How does a nanobody grip a surface where greasy side chains sit among charges and backbone polar groups? This site on a GerMN domain-containing protein from Cyanobacteriota, built mostly of helices and loops, poses that problem. Burying hydrocarbon is favorable, but a polar group that loses its water needs a new partner.

Target sequence: MSKIRTSIAAAFLGVIATTSLQLVPTAAIANPVSAAAPRAQRVKVFLPKYPEQNNNLSYVAPVWRQAQTPSVAQFAVSQVIAGPNAQEKRAGFTAPIQLRGASSCGKDFTLAIAANKATLRFCREVLSAGIGDDARILSSLTATLKQFPNVRSVAILDRNGDCLGDMSGENRCLRR

Starting nanobody: EVQLVESGGGLVQAGGSLRLSCVASGIIDDISLMAWYRQPPGNERDWVATILASRIEYADSVKGRFTVSRDNAKNTLYLQMNSLEPEDTATYYCWDAFEQIWGQGTLVTVSS

Folding the sequences together gives this model.
């Protein structure tokens, strides 16, 4: 049997600040990949370094670069031409290569690798004041290209197709 | 793998001569970039001479006394040292810049 009634509410102030942990496990969505990102590959780039160059015209040492392209050998050569960054300059690295004038091929150089030989041809004038500059240019490029397992010999040609630093004109670097 | 082996070092009187040889186990040729270095006792390694093709450059301290030559048929680089001075006492090393390798060195002692 029924009934009824009634209440009295007394509301009084209680601030209960309960800090409930809010558990939202946010699984970060993994996505990586970004399949678009090219596979980064570290590559050595050999540059002249001071003070060692003061008594060694052919002294080169490696710096590291990240290649964002499958053409890693092409990239490495472009980085020798680009030379050191600000940090590398403070560590004594220098740029071995100065190019002048228009390109005969639309870029600074061409590179072909076949039968374990890398053939690099400059498409612009390569500035050189003598054997010291030639030693720095040739040592930097040759050490950089020979890091690759498919390169056993290197030929480096000027804009005219002549072996860089070879004043005989016999182009014997092509016979290696 | 290319290797370099120096020989021809020894004891010599001041004013004397020696010829050093650097034999490569691989091919060297006219366009190879090669050099001679020396390390005096207790000092750093110093540049002596560089050869690229037919072009040769010498350190000022050896100019006129030392001559570099190359015999490609024998894969050999030479250093002819004349008018030797006690200051020329060092271990002499061959360097191949394209292969990035040193030889083991050969000791030259010049007595006064």

The structures are computed, and every effect on binding comes from a calculation on the interface rather than an experiment. Residues are numbered sequentially along each chain, not by an antibody scheme. Substitutions are always in the nanobody, and each variant is made from, and compared with, the best design so far, initially the starting sequence.

What does L33T do in CDR1?

Result: The variant ranks far lower. L33 rests against A135 on a target helix, whereas with threonine the complex cannot be modelled reliably. A hydroxyl or a branch close to the backbone may suit this nonpolar contact poorly.

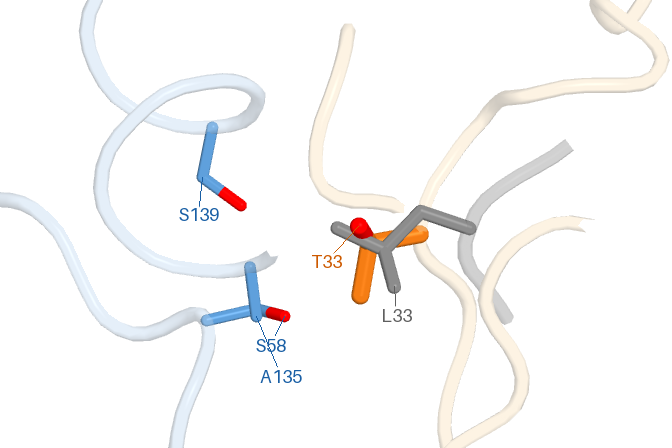
L33T is shown near target S58, A135 and S139, with the old side chain gray, the new one orange and target residues blue. In every panel, a dashed line is a polar contact in that particular model; the text goes by what most predictions agree on, which may be fewer bonds.

How do I31F in CDR1 and A97V in CDR3 fare together?

Result: Predicted affinity is much lower. I31 lies against target D166 and C173, while A97 only grazes target S58 and S139. Both replacements add bulk, so crowding is plausible, but no dependable structure emerges and neither can be singled out.

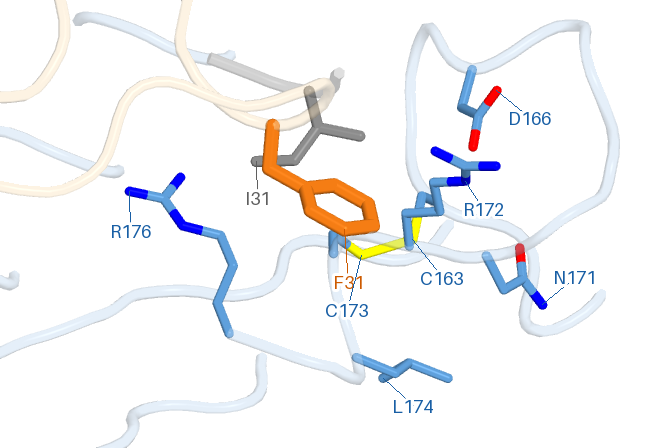
I31F is laid onto the earlier design's pose, near target D166, R172 and C173.

What follows from pairing I31G with E57L in CDR2?

Result: This is a far poorer predicted binder. Glycine removes the side chain that meets target D166 and C173, and leucine removes a charge beside target I131. The variant's placement is uncertain, and either change could be responsible.

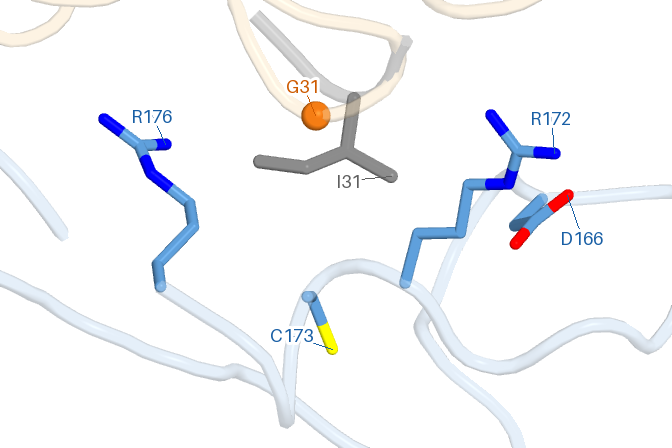
I31G is laid onto the earlier design's pose, near target D166 and C173.

What happens with R55S in CDR2?

Result: The modelled interface deteriorates sharply, leaving no trustworthy binding geometry. R55 lies along target I131 and M167, forms a salt bridge with D134 and hydrogen-bonds to the backbone of G165. Serine is uncharged and presumably too short to do these jobs.

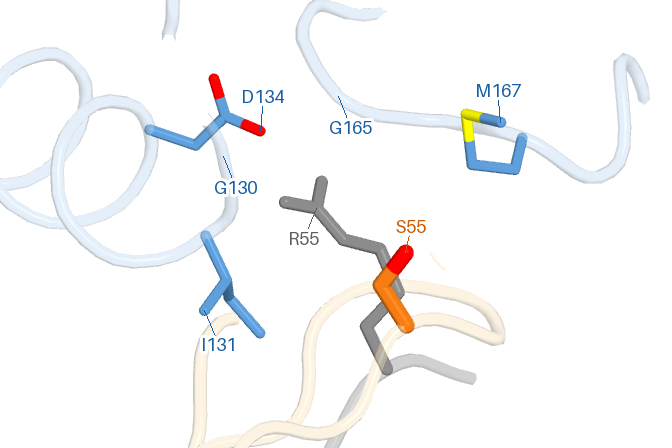
R55S is shown with target I131, D134, G165 and M167.

How does I56T, next along CDR2, compare?

Result: It ranks far lower, and the complex is no longer placed with confidence. I56 only brushes target I131, so its contacts do not explain so large an effect. It may help support the loop itself.

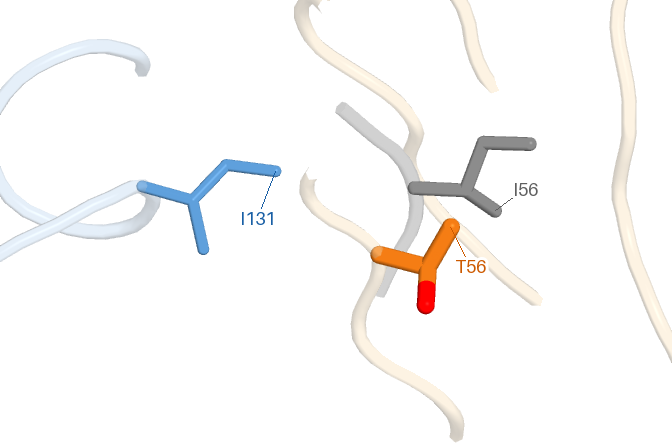
I56T is shown beside target I131.

What comes of two aromatic substitutions, L33Y in CDR1 and Q100F in CDR3?

Result: Predicted affinity is far lower. L33 meets target A135 and Q100 meets target A143. Rings may be hard to fit against these helical positions, but without a reliable model of the pair, that remains a guess.

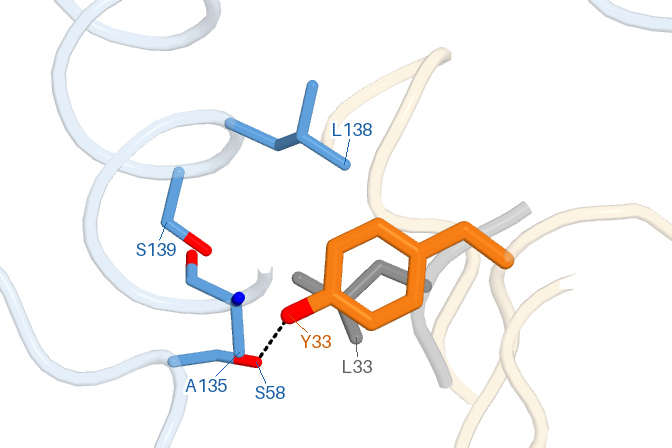
L33Y is shown with target S58, A135, L138 and S139.

What is the effect of R55K with I56M?

Result: The variant is a much poorer predicted binder, with no settled position on the target. Lysine keeps the positive charge but lacks the branched guanidinium that lets R55 engage both target D134 and the G165 backbone. That may matter, although methionine also alters a position with only a glancing contact to target I131 that has already proved sensitive.

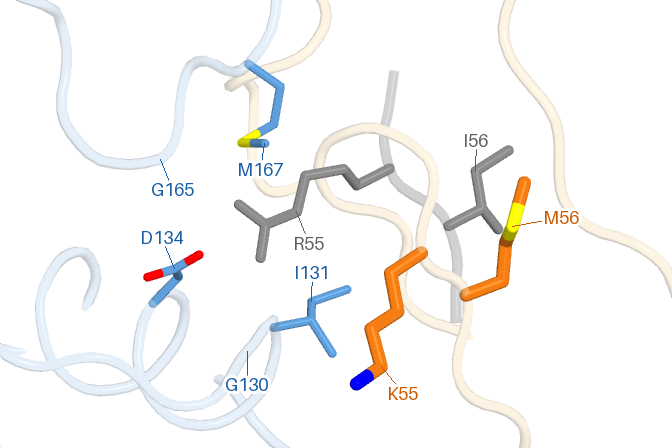
R55K and I56M are shown with target I131, D134, G165 and M167.

What does L52E do in CDR2?

Result: The modelled interface deteriorates greatly. L52 nestles against target I131, D134 and L138. Glutamate would put a negative charge among hydrophobic side chains and next to an aspartate, a likely reason why no convincing complex is found.

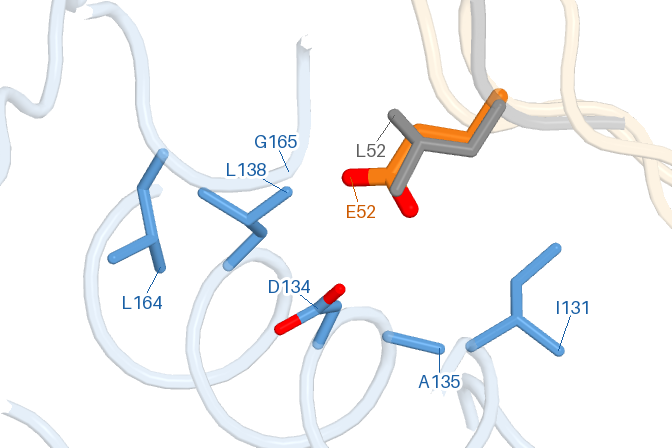
L52E is laid onto the earlier design's pose, near target I131, D134 and L138.

How does F98L in CDR3 fare?

Result: It ranks higher and becomes the best design so far. Leucine keeps phenylalanine's contacts with target L138 and T142. Elsewhere, binder L52 reaches target G165 and binder A53 reaches target D166, while binder D29 stops resting against target R176. The smaller side chain may let CDR2 settle closer.

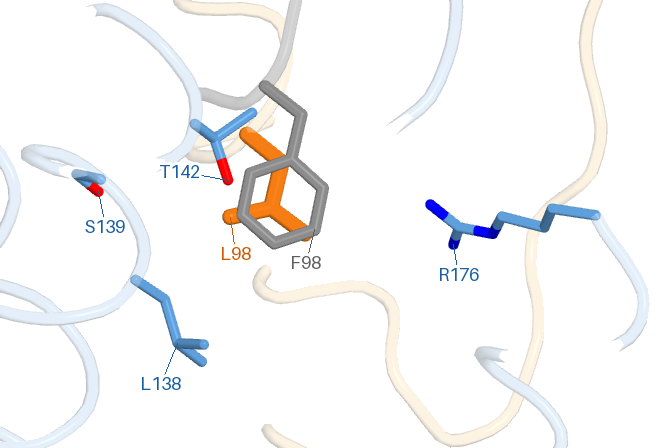
F98L is shown with target L138, S139, T142 and R176.

With L98 in place, what do A53Y in CDR2 and A97S in CDR3 bring?

Result: Predicted affinity is much higher, and both are carried forward. Where A53 meets only target D166, tyrosine spreads across C163, G165, D166 and C173. S97 turns a faint contact into a hydrogen bond with target S58. Binder I31 and S32 give up contacts with target R176, and I31 also leaves target R172. Broader coverage and a paired hydroxyl could both help, but their shares cannot be separated.

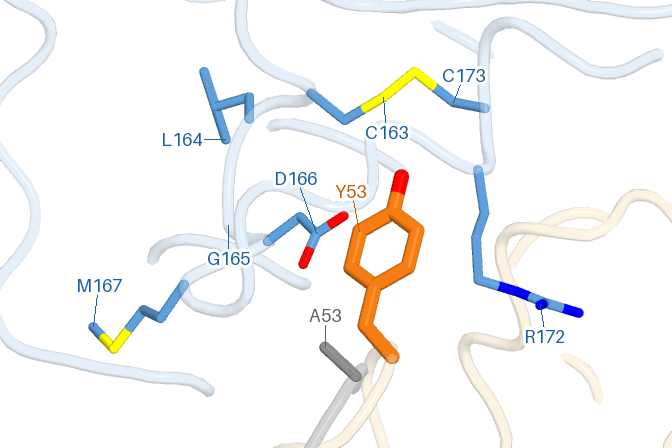
A53Y is shown with target C163, G165, D166 and C173.

What happens on making L98R?

Result: The variant ranks far lower. Leucine's contact with target T142 disappears, and arginine merely skims target K146, a like charge. Binder Y53 also loses target C163. A new hydrogen bond from binder S97 to target S139 does not compensate, suggesting that position 98 suits a nonpolar side chain.

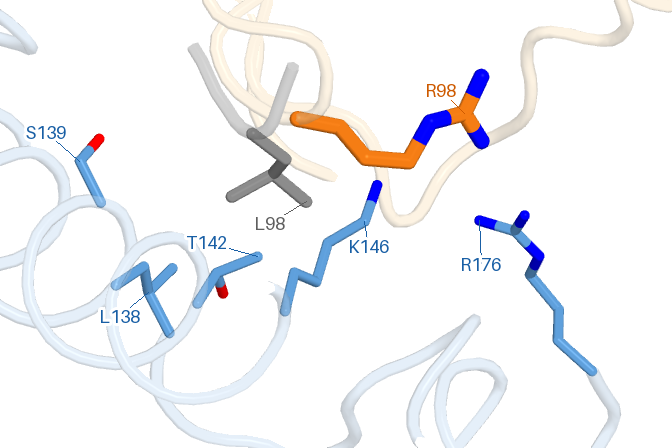
L98R is shown with target L138, T142 and K146.

How do T50L and Y53I work together in CDR2?

Result: The modelled interface deteriorates markedly. L50 still meets target I131, but I53 keeps only G165 and D166, losing C163 and C173. The binder also loses framework contacts with target N55 and the contact between L33 and target A135. Reduced coverage at 53 may contribute, though T50L is not tested alone.

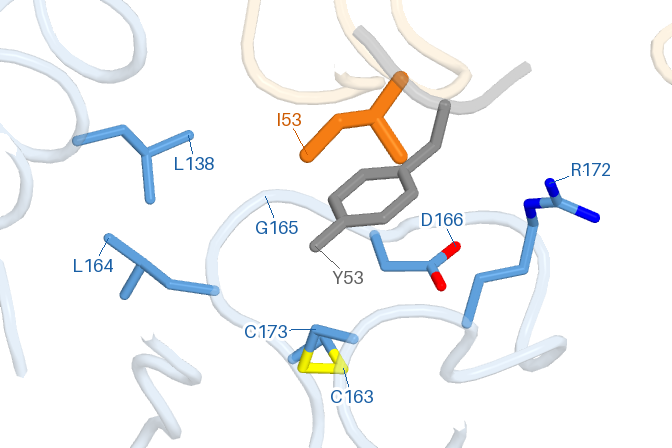
Y53I is shown with target C163, G165, D166 and C173.

What about Y53F combined with E57W?

Result: This is a far poorer predicted binder. F53 touches the same target residues as tyrosine. W57 stays against target I131 but loses the hydrogen bond that E57 now makes to its backbone. Binder R45 and Q100 also lose hydrogen bonds to target N55 and V60, respectively. These losses could explain the decline, but so could removing the tyrosine hydroxyl.

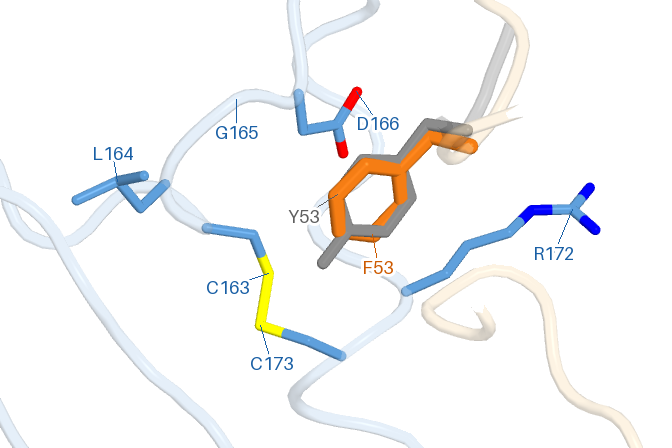
Y53F is shown with target C163, G165, D166 and C173.

Where do T50V and L98I leave the design?

Result: It ranks about the same, and neither substitution is kept. V50 has a fainter contact with target I131, while I98 retains target T142 and adds K146. Binder L33 loses target A135. Either both changes are mild or their effects offset each other.

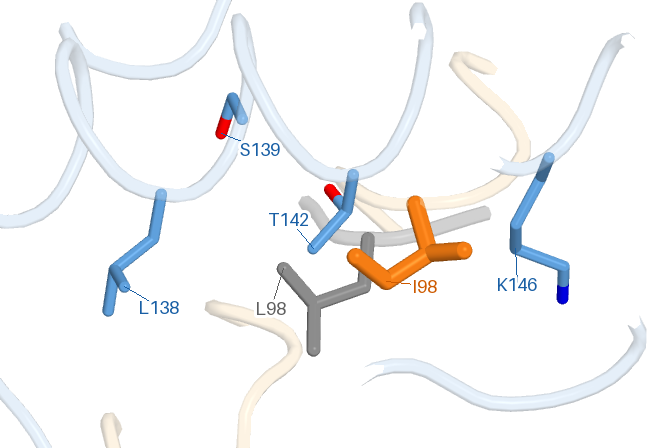
L98I is shown with target L138, T142 and K146.

What does L52Y do?

Result: Predicted affinity is much lower. Tyrosine keeps leucine's contacts with target I131, D134, L138 and G165, and adds L164, including a backbone hydrogen bond. However, binder R55 loses its bond to target G165, and binder Y53 loses target C163. The ring seems to make its extra contacts at its neighbors' expense.

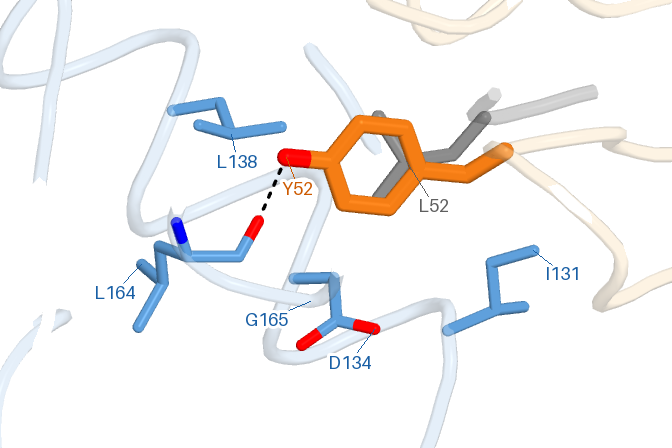
L52Y is shown with target I131, D134, L138, L164 and G165.

How does the pair Y53L and R55H compare?

Result: It ranks far lower, and its docking is unreliable. Leucine offers less surface than Y53 spreads over target C163, G165, D166 and C173. Histidine, shorter than arginine and mostly neutral, is unlikely to reproduce the salt bridge with target D134. Either could account for the result.

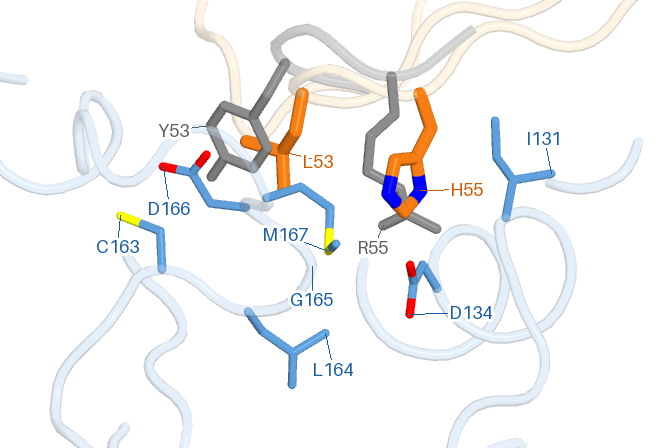
Y53L and R55H are shown with target D134, C163, G165 and D166.

What follows from I27M and L33A in CDR1?

Result: The modelled interface improves, and both are kept. Position 27 has no persistent target contact before or after. A33 retains target A135 but gives up L138, which L33 touches in the preceding design. Binder S97 gains a hydrogen bond to target S139, while binder Y37 loses target N55. Alanine may ease the fit while staying nonpolar, unlike threonine, but the background has changed since that variant and an indirect effect of M27 is possible.

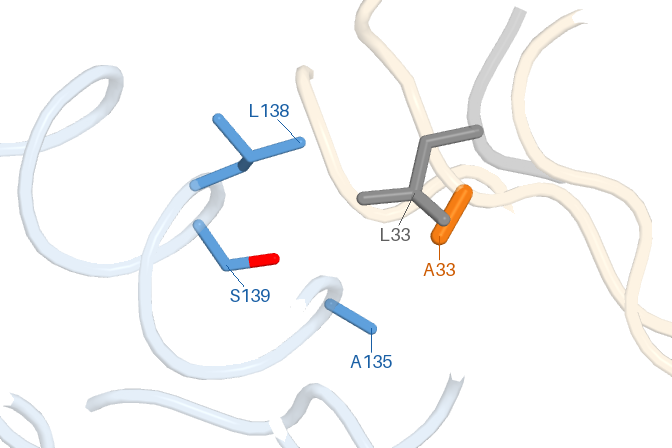
L33A is shown with target A135, L138 and S139.

This design is the best overall. It carries I27M, L33A, A53Y, A97S and F98L, ranks far higher than the start and has a confidently predicted interface.

Final nanobody: EVQLVESGGGLVQAGGSLRLSCVASGMIDDISAMAWYRQPPGNERDWVATILYSRIEYADSVKGRFTVSRDNAKNTLYLQMNSLEPEDTATYYCWDSLEQIWGQGTLVTVSS

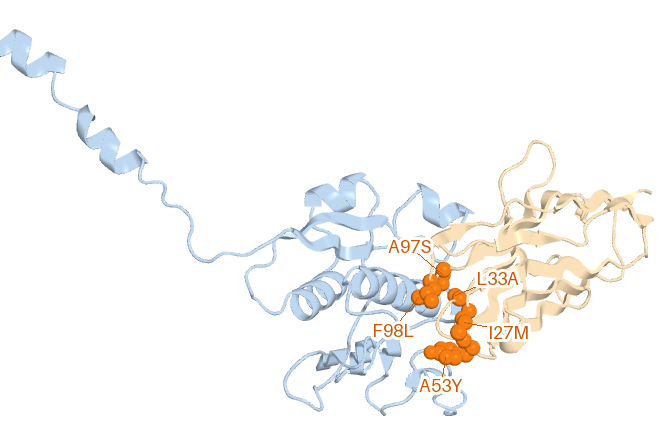
The final complex is shown with the target pale blue, the binder pale orange and side chains that differ from the start as orange spheres.

What, then, does this target want? The predictions favor a CDR2 with leucine at 52 against target I131, D134 and L138, tyrosine at 53 across target C163, G165, D166 and C173, and arginine at 55 pairing with target D134 and the G165 backbone. They also favor keeping isoleucine at 56, and no variant that replaces binder E57 improves on it.

Along the target's helical face, they favor modest nonpolar side chains: alanine at 33 against A135, leucine or perhaps isoleucine at 98 against T142, and isoleucine at 31, which ends up against L138, T142, V154 and I156. Polar partners complete the modelled interface, with binder S97 bonding to target S139, binder D30 and E99 pairing with target R172 and K146, and binder W95, Q100 and framework residues holding the target loop from N55 to V60. The support for A33, Y53 and S97 comes from paired substitutions.

The predictions argue against glutamate or tyrosine at 52, a shorter side chain at 55, threonine at 33 or 56, and arginine at 98. They favor side chains that fit alongside their neighbors over those that simply touch more of the target.